Side-chain replacements in a nanobody against a MoaF-related domain

The surface this nanobody covers is built from several strands of the target and the loops beside them. It mixes aromatic side chains and a methionine with a number of glutamates and a few polar loop residues. The target is a MoaF-related domain-containing protein from Gammaproteobacteria. All structures and outcomes here are computational predictions, so every change in binding is computed rather than measured.

Target sequence: MKYLGKMVEYSYEVGEAYSIKFSQNHCTWLCTQGNMKGATGDELYSATEVASNVLFVSWLEGNGEVVSLVLNFDEMRIYCSYVEPAQGRHQWEGTISYWGPIK

Starting nanobody: EVQLVESGGGLVQPGGSLRLSCAASGFLFRLSHMSWVRQAPGKGLEWVSYINYNGDFKNYADSVKGRFTISRDNSKNTLYLQMNSLRAEDTASYYCARFIRHSGLFIVWGQGTLVTVSS

Backbone model:
Amino acid sequence: MKYLGKMVEYSYEVGEAYSIKFSQNHCTWLCTQGNMKGATGDELYSATEVASNVLFVSWLEGNGEVVSLVLNFDEMRIYCSYVEPAQGRHQWEGTISYWGPIK
Amino acid sequence: EVQLVESGGGLVQPGGSLRLSCAASGFLFRLSHMSWVRQAPGKGLEWVSYINYNGDFKNYADSVKGRFTISRDNSKNTLYLQMNSLRAEDTASYYCARFIRHSGLFIVWGQGTLVTVSS
Repeated sequence: MKYLGKMVEYSYEVGEAYSIKFSQNHCTWLCTQGNMKGATGDELYSATEVASNVLFVSWLEGNGEVVSLVLNFDEMRIYCSYVEPAQGRHQWEGTISYWGPIK
Repeated sequence: EVQLVESGGGLVQPGGSLRLSCAASGFLFRLSHMSWVRQAPGKGLEWVSYINYNGDFKNYADSVKGRFTISRDNSKNTLYLQMNSLRAEDTASYYCARFIRHSGLFIVWGQGTLVTVSS
């Protein structure tokens, strides 16, 4: 799969920006802009190429939060579904600004 | 249903200290990321501090770093803000809020507690 050893940078239209670095079993996310700038996590993730240049990524965080991402590298768009256990589901869109080798 | 009740505000001299508390109910506080925000008279909301659900990551606005400390006690559903070395520009109503990751949005805050820093 062509995402190993790569990273993505993206921002949501309403606020925060992130980077994700993909390794074999874990991805490392970093908040690069916003009120939690500098926060990071290392997550056991799943990824599936659901169409040419479209990656579906998901993981579960320690408090039961679920992050699901659709990364469309042809359009350079990201779509996020974010679930807070027993509190709600949110859906956000954003723009991918970088896709390539880890910098 | 969801309630956030702030307390601990008051009148204090410059250089003084206050400890704010926020009692939470009606949601899973122990699984929620939290923030303090403030609103000075005649101004917009200003983010002050962030703490994640288990307290292992904290962040602060530059204007309060080194003077304010956010903490939480998940067994008591309570969020805290220790404010030291207070300045006149810290005068504001202080609110606690549940923070929504990825968006930077704050959901649900209470009535606030007023902090006045004045000689």

Numbering runs sequentially along each chain and follows no antibody scheme. At the start, the binder's CDR1 touches target Asn63, Glu65 and Gln87, while CDR2 lies along target Asn35 to Ala39 and also reaches Asn63. CDR3 meets the target's aromatic residues and several of its glutamates. Each round is made from the best design so far and compared with it.

Round 1 changes binder Asn59 to Asp, in CDR2, and the design ranks far worse. The asparagine hydrogen bonds to the backbone of target Asn35. With aspartate, the complex cannot be modelled with confidence, so there are no new contacts to read. Aspartate lacks the amide's hydrogen bond donor and adds a negative charge, either of which may be the trouble. Asn59 stays.

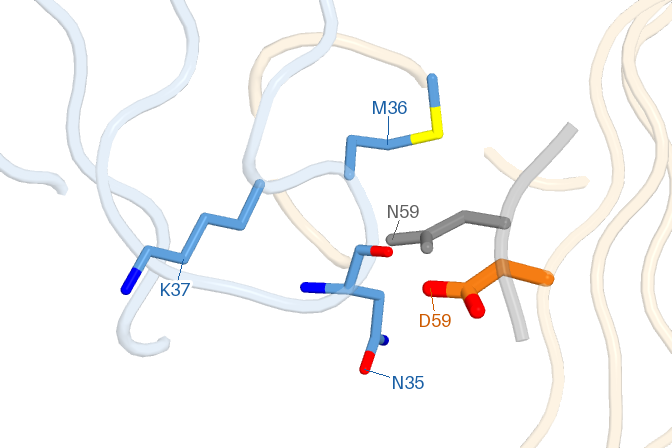
Binder Asn59 to Asp beside target Asn35, Met36 and Lys37, with the old side chain in gray, the new one in orange and target residues in blue. Only one of the repeated predictions is pictured each time, with dashes for its possible hydrogen bonds; the text goes by what most predictions agree on, which may be fewer bonds.

Round 2 makes three replacements in CDR3: Arg98 to Tyr, Phe99 to Tyr and Arg101 to Lys. This combination ranks better. Tyr98 trades a salt bridge with target Glu84 for a hydrogen bond and rests against Glu84, Ala86 and Gln87. Tyr99 still lies on target Asn35 and Met36, and now hydrogen bonds to Glu16, which phenylalanine only leaned on. Lys101 gives up target Trp29 but keeps Met36, Tyr82 and the salt bridges to Glu61 and Glu65. Binder Ile107 and Trp109 also reach target Gln87. Tyrosine plausibly suits these sites by offering a ring for packing and a hydroxyl for a carboxylate, though no single replacement can be credited. All three are carried forward.

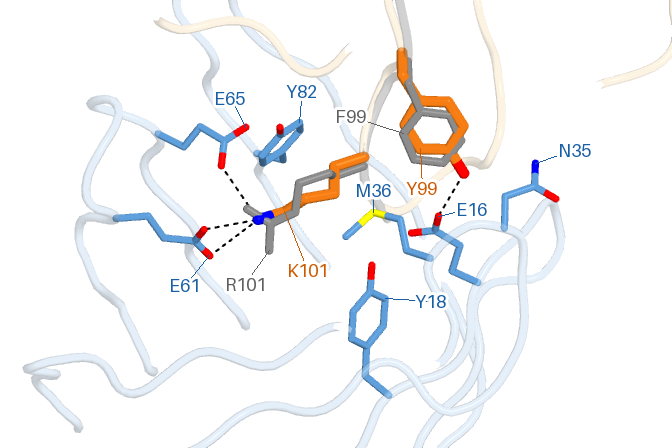
Binder Arg101 to Lys and Phe99 to Tyr, with target Glu16, Met36, Glu61, Glu65 and Tyr82.

Round 3 combines Tyr50 to Phe in CDR2 with Ile100 to Val and Lys101 to Tyr in CDR3. It ranks worse. Phe50 sits on target Met36 as before, and Val100 keeps target His90 and Trp92 while adding Tyr82. Tyr101 lies against target Trp29, Met36 and Tyr82 but cannot form the salt bridges to Glu61 and Glu65. Binder His102 gains target Trp29 while losing Tyr12 and a backbone hydrogen bond to Glu16. The missing charge is the likeliest cause, although the replacements are not separated. None is kept.

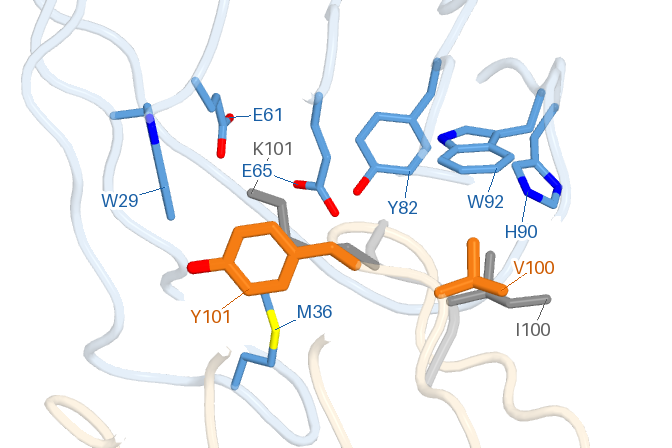
Binder Lys101 to Tyr and Ile100 to Val, with target Trp29, Glu61, Glu65, Tyr82, His90 and Trp92.

Round 4 changes Phe57 to Asn in CDR2, and the result ranks worse. The phenyl ring spans target Met36, Gly38 and Ala39, whereas asparagine reaches only Ala39. Glycine leaves the backbone exposed, and a flat ring probably covers such a patch better than a small amide does. A new contact between binder Tyr99 and target Glu16 does not make up the difference, and Phe57 remains.

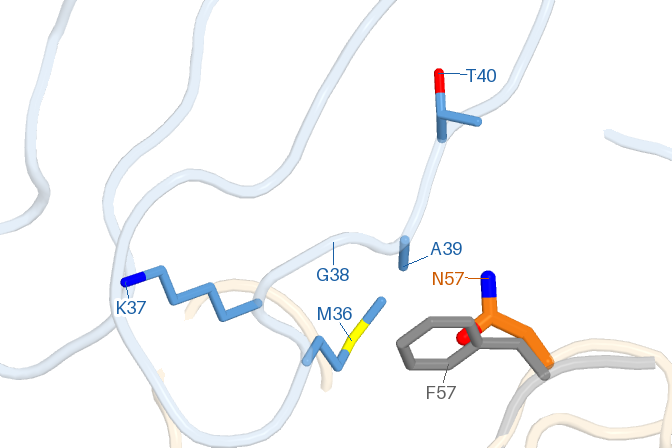
Binder Phe57 to Asn over target Met36, Gly38 and Ala39.

In round 5, Phe57 to Asn comes with Leu105 to Glu and Ile107 to Leu in CDR3. The trio ranks worse. Asn57 finds a hydrogen bond to the backbone of target Thr40 but again leaves Met36 and Gly38. Position 105 has no lasting contact with either side chain. Leu107 keeps target Gln87, while binder Tyr98 and Trp109 lose it. Losing the ring at 57 could be enough to explain this, so little is learned about the other two. All are dropped.

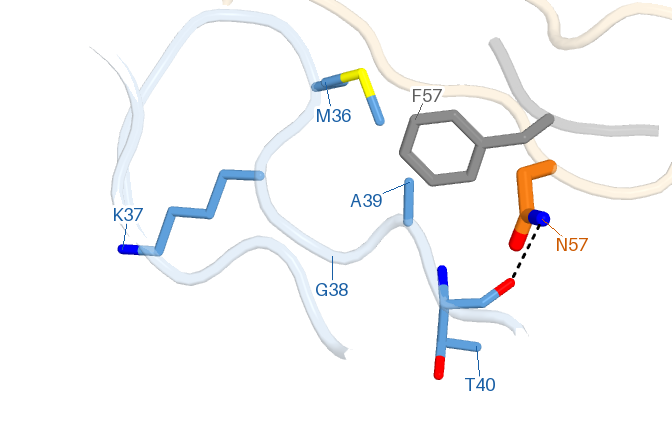
Binder Phe57 to Asn beside the target stretch from Met36 to Thr40.

Round 6 changes Phe27 to Leu in CDR1, which ranks better. Both side chains only graze target Ala86. Elsewhere, binder Tyr99 settles against target Glu16 and binder Trp109 leaves target Gln87. These contacts do not clearly explain the gain, which may come from how CDR1 itself sits. Leu27 joins the best design so far.

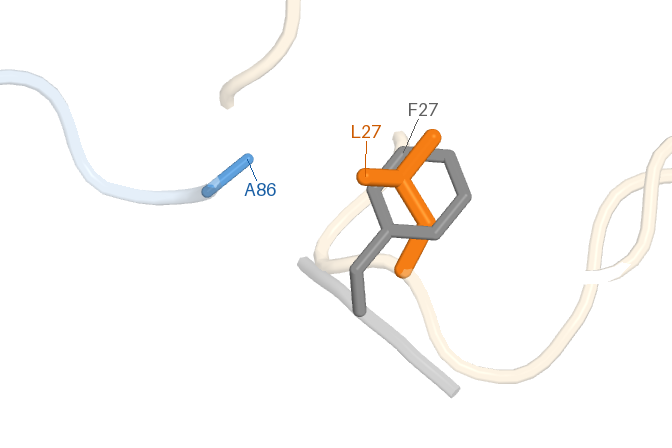
Binder Phe27 to Leu near target Ala86.

Round 7 tries Leu27 to Arg and Leu31 to Phe in CDR1, with Tyr53 to Phe in CDR2. The design ranks worse. Arg27 makes no stable contact. Phe31 keeps the backbone hydrogen bond to target Asn63 and the contact with Pro85, but no longer nestles against Asn63, which Phe53 still touches. Binder Ile100 gains target Gln87, while binder Tyr98 loses both its hydrogen bond and its packing with target Glu84. The cost may therefore be partly indirect, and it cannot be assigned to one replacement. The set is discarded.

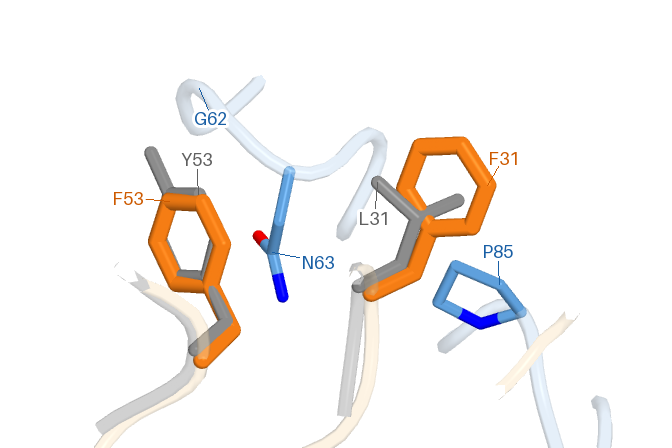
Binder Leu31 to Phe and Tyr53 to Phe, with target Gly62, Asn63 and Pro85.

Round 8 makes Phe57 to Asn alone, now alongside Leu27, and it ranks far worse. Again only target Ala39 stays in contact. In addition, binder Tyr99 stops packing against target Glu16, and binder His102 loses a main-chain hydrogen bond with that residue. This suggests that the ring also helps to keep CDR3 seated. Phe57 is retained.

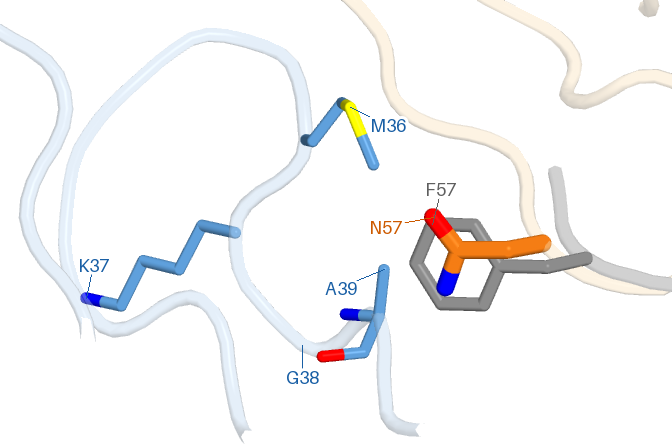
Binder Phe57 to Asn with target Met36, Lys37, Gly38 and Ala39.

Round 9 takes Leu105 to Glu on its own, and this ranks better. Neither side chain holds a contact with the target, but binder His102 gains a hydrogen bond to target Tyr12. A polar residue may suit this position off the interface, or may subtly adjust the loop; the contacts do not settle which. Glu105 is carried forward, a reminder that a replacement rejected in a group, as in round 5, can help alone.

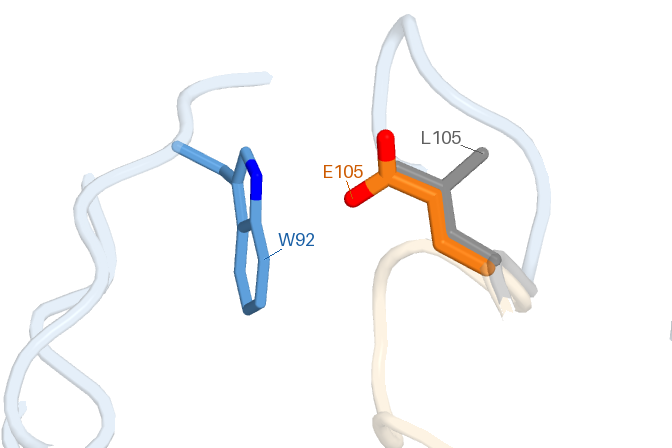
Binder Leu105 to Glu, with target Trp92.

Round 10 brings together Asn52 to Gly and Phe57 to Asn in CDR2 and Ile100 to Leu in CDR3. Together they rank far worse. Position 52 has no regular contact before or after. Asn57 bonds to the backbone of target Thr40 and touches Ala39, but leaves Met36 and Gly38. Leu100 keeps target His90 and exchanges Trp92 for Glu84. Binder Leu28 gains target Pro85, and binder His102 loses its hydrogen bond to target Tyr12. Reduced nonpolar packing in both loops is a likely cause. Nothing is adopted.

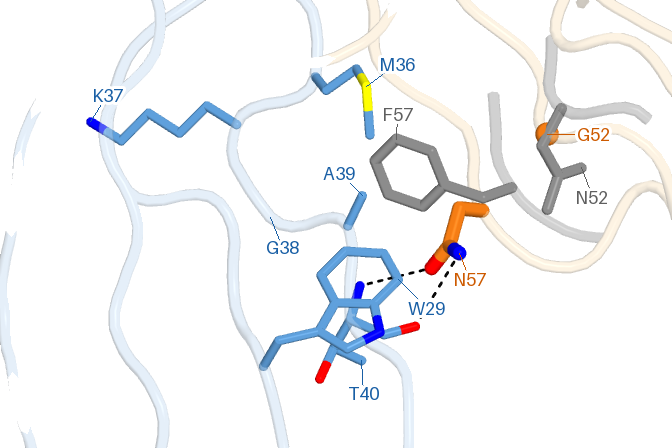
Binder Phe57 to Asn and Asn52 to Gly, with target Trp29 and Met36 to Thr40.

Round 11 changes Tyr99 to Asn, and the design ranks worse. The tyrosine hydrogen bonds to target Glu16 and lies against Glu16, Asn35 and Met36. Asparagine holds none of these. It can donate a hydrogen bond, but is probably too short to reach, and it has no ring to lay on the methionine. Tyr99 stays.

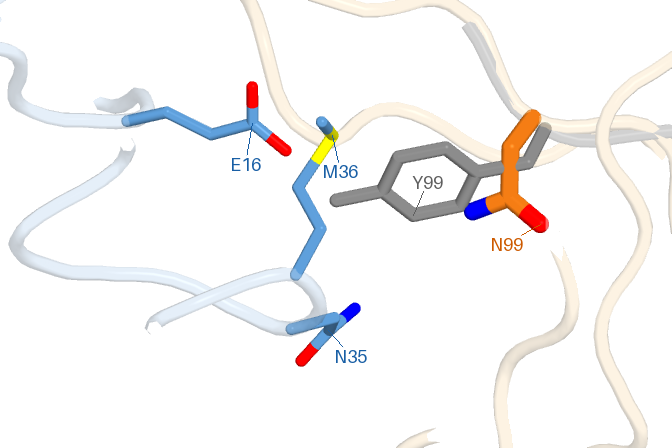
Binder Tyr99 to Asn, with target Glu16, Asn35 and Met36.

Round 12 returns to Phe57 to Asn, this time with Glu105 present. It ranks far worse. Contact shrinks to target Ala39, with no change noted elsewhere, so uncovering Met36 and Gly38 appears costly in itself. The phenylalanine is kept.

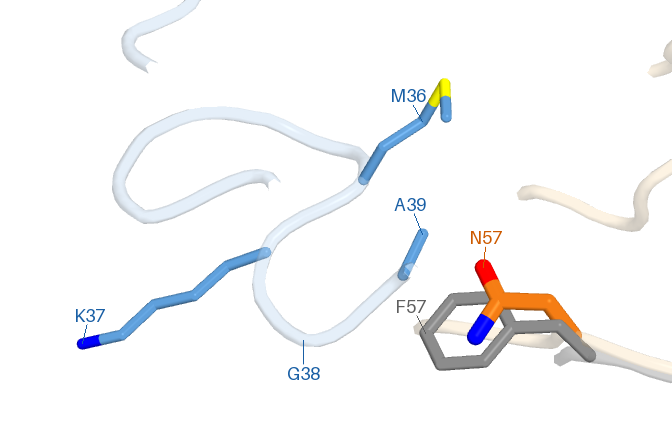
Binder Phe57 to Asn against target Met36, Gly38 and Ala39.

With Lys101 to Gly in round 13, the design ranks far worse. The salt bridges to target Glu61 and Glu65 disappear, as does the packing on Met36 and Tyr82. Glycine only brushes target Tyr18, Trp29 and Glu61, and the binder moves on the target. Binder His102 gains a backbone hydrogen bond to target Tyr18 but loses its bond to Tyr12 and a main-chain bond with Glu16, and binder Tyr99 no longer packs against target Glu16. Together with round 3, this points to a long, positive side chain as an anchor. Lys101 remains.

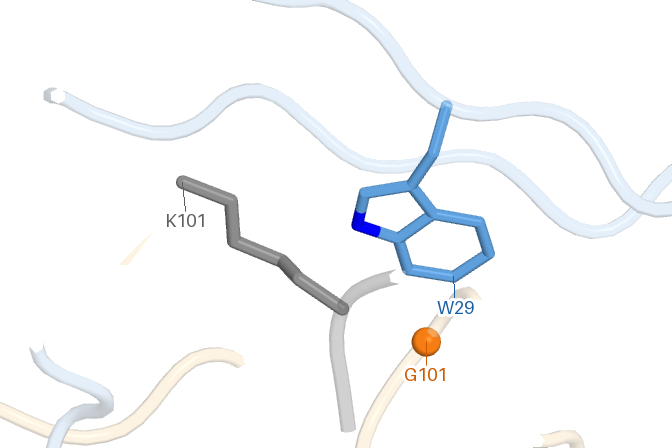
Binder Lys101 to Gly near target Trp29, with the old binder laid onto the new pose.

Round 14 alters a run of CDR3: Tyr98 to Arg, Tyr99 to Gln and Ile100 to Leu. The outcome ranks far worse. Arg98 restores the salt bridge with target Glu84 and touches Gln87, but gives up the ring's packing on Glu84 and Ala86. Gln99 keeps only target Asn35, and Leu100 again loses target Trp92. Binder Leu28 picks up target Ala86. Each replaced position sheds some packing, so the cost may be shared. All three are rejected.

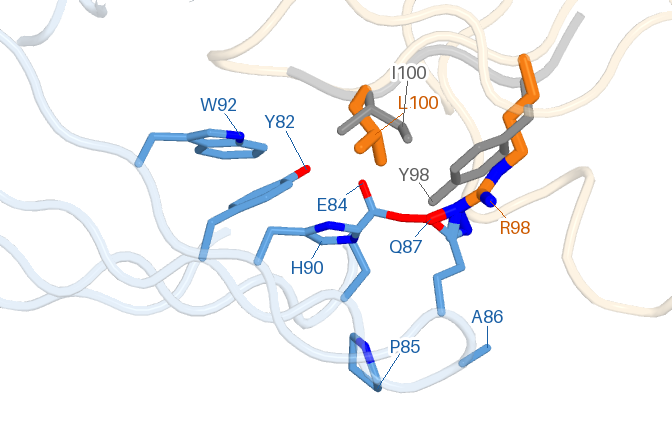
Binder Tyr98 to Arg and Ile100 to Leu, with target Glu84, Ala86, Gln87, His90 and Trp92.

Round 15 changes Tyr53 to Met in CDR2 and ranks far worse. Tyrosine covers target Gly62 and Asn63, and methionine only Asn63. Binder Leu31 also loses its backbone hydrogen bond and packing with target Asn63, though binder Tyr98 regains target Gln87. The rigid ring seems to support the hold of both CDR1 and CDR2 on this target loop. Tyr53 stays.

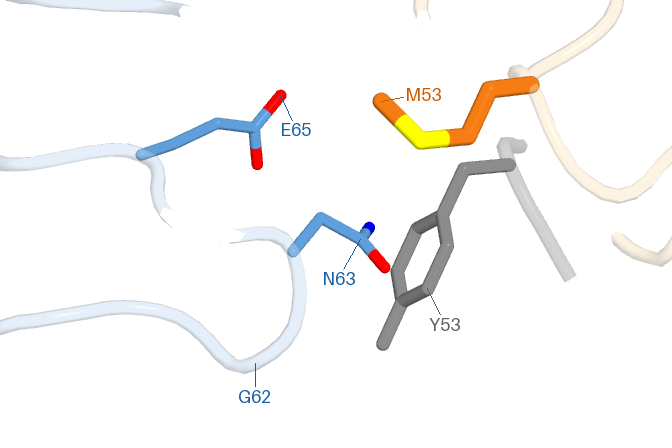
Binder Tyr53 to Met, with target Gly62, Asn63 and Glu65.

Round 16 touches each CDR, with Leu31 to Asp, Tyr50 to Gln and Tyr98 to Ile. This design ranks far worse. Asp31 lies by target Pro85 and Ala86 but loses Asn63. Gln50 contacts target Asn35 and Met36 and hydrogen bonds to their backbone. Ile98 abandons target Glu84 and Ala86 and just skims Gln87. Binder Leu28, Asn59 and Ile100 gain contacts, while Tyr99, Lys101 and His102 lose some. The new bonds apparently cannot offset the losses at target Asn63 and Glu84, though no replacement is isolated. None is carried forward.

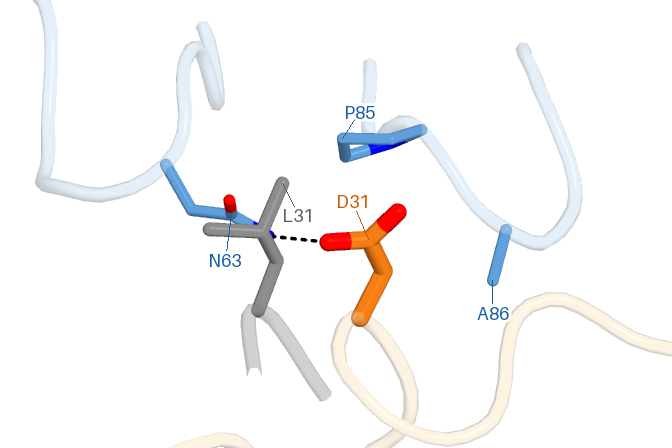
Binder Leu31 to Asp, with target Asn63, Pro85 and Ala86.

Round 17 changes Phe57 to Val, which ranks far worse. Like asparagine, valine reaches target Ala39 but not Met36 or Gly38, and a new hydrogen bond from binder Asn59 to the backbone of target Lys37 does not compensate. Since valine is nonpolar, the position seems to need the ring's size and flatness as well as its hydrophobicity. Phe57 stays.

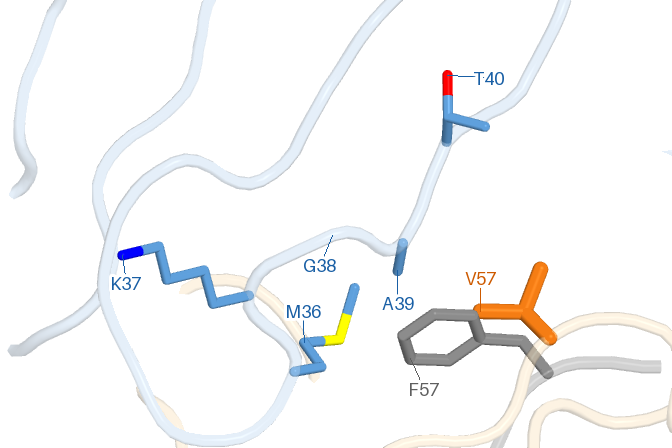
Binder Phe57 to Val beside target Met36, Gly38 and Ala39.

The best design overall is the one from round 9, carrying Phe27 to Leu, Arg98 to Tyr, Phe99 to Tyr, Arg101 to Lys and Leu105 to Glu. It ranks far better than the start in predicted binding, and its interface is modelled with confidence.

Final nanobody: EVQLVESGGGLVQPGGSLRLSCAASGLLFRLSHMSWVRQAPGKGLEWVSYINYNGDFKNYADSVKGRFTISRDNSKNTLYLQMNSLRAEDTASYYCAYYIKHSGEFIVWGQGTLVTVSS

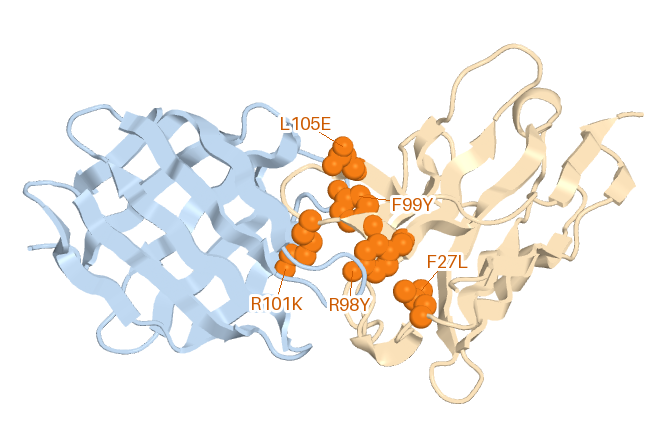
The whole final complex, with the target in pale blue, the binder in pale orange and the side chains that differ from the start as orange spheres.

The predictions favor a binder that surrounds target Met36 with rings, here Tyr50, Phe57 and Tyr99, and places a long positive side chain at 101 against target Glu61 and Glu65. They favor tyrosines at binder 98 and 99, which pack while hydrogen bonding to target Glu84 and Glu16, although the gain came in a group. On the target loop at Gly62 and Asn63 they favor binder Tyr53, with Leu31 alongside, and at the backbone of target Asn35 the neutral amide of binder Asn59. Binder Ile100 and His102 cover the target's aromatic residues, including Trp92, but neither is replaced alone. At the margins, binder Leu27 and Glu105 are preferred for reasons the contacts leave unclear. The changes to avoid, on these predictions, are small side chains at 57 or 99, methionine at 53, aspartate at 59 and loss of the charge at 101.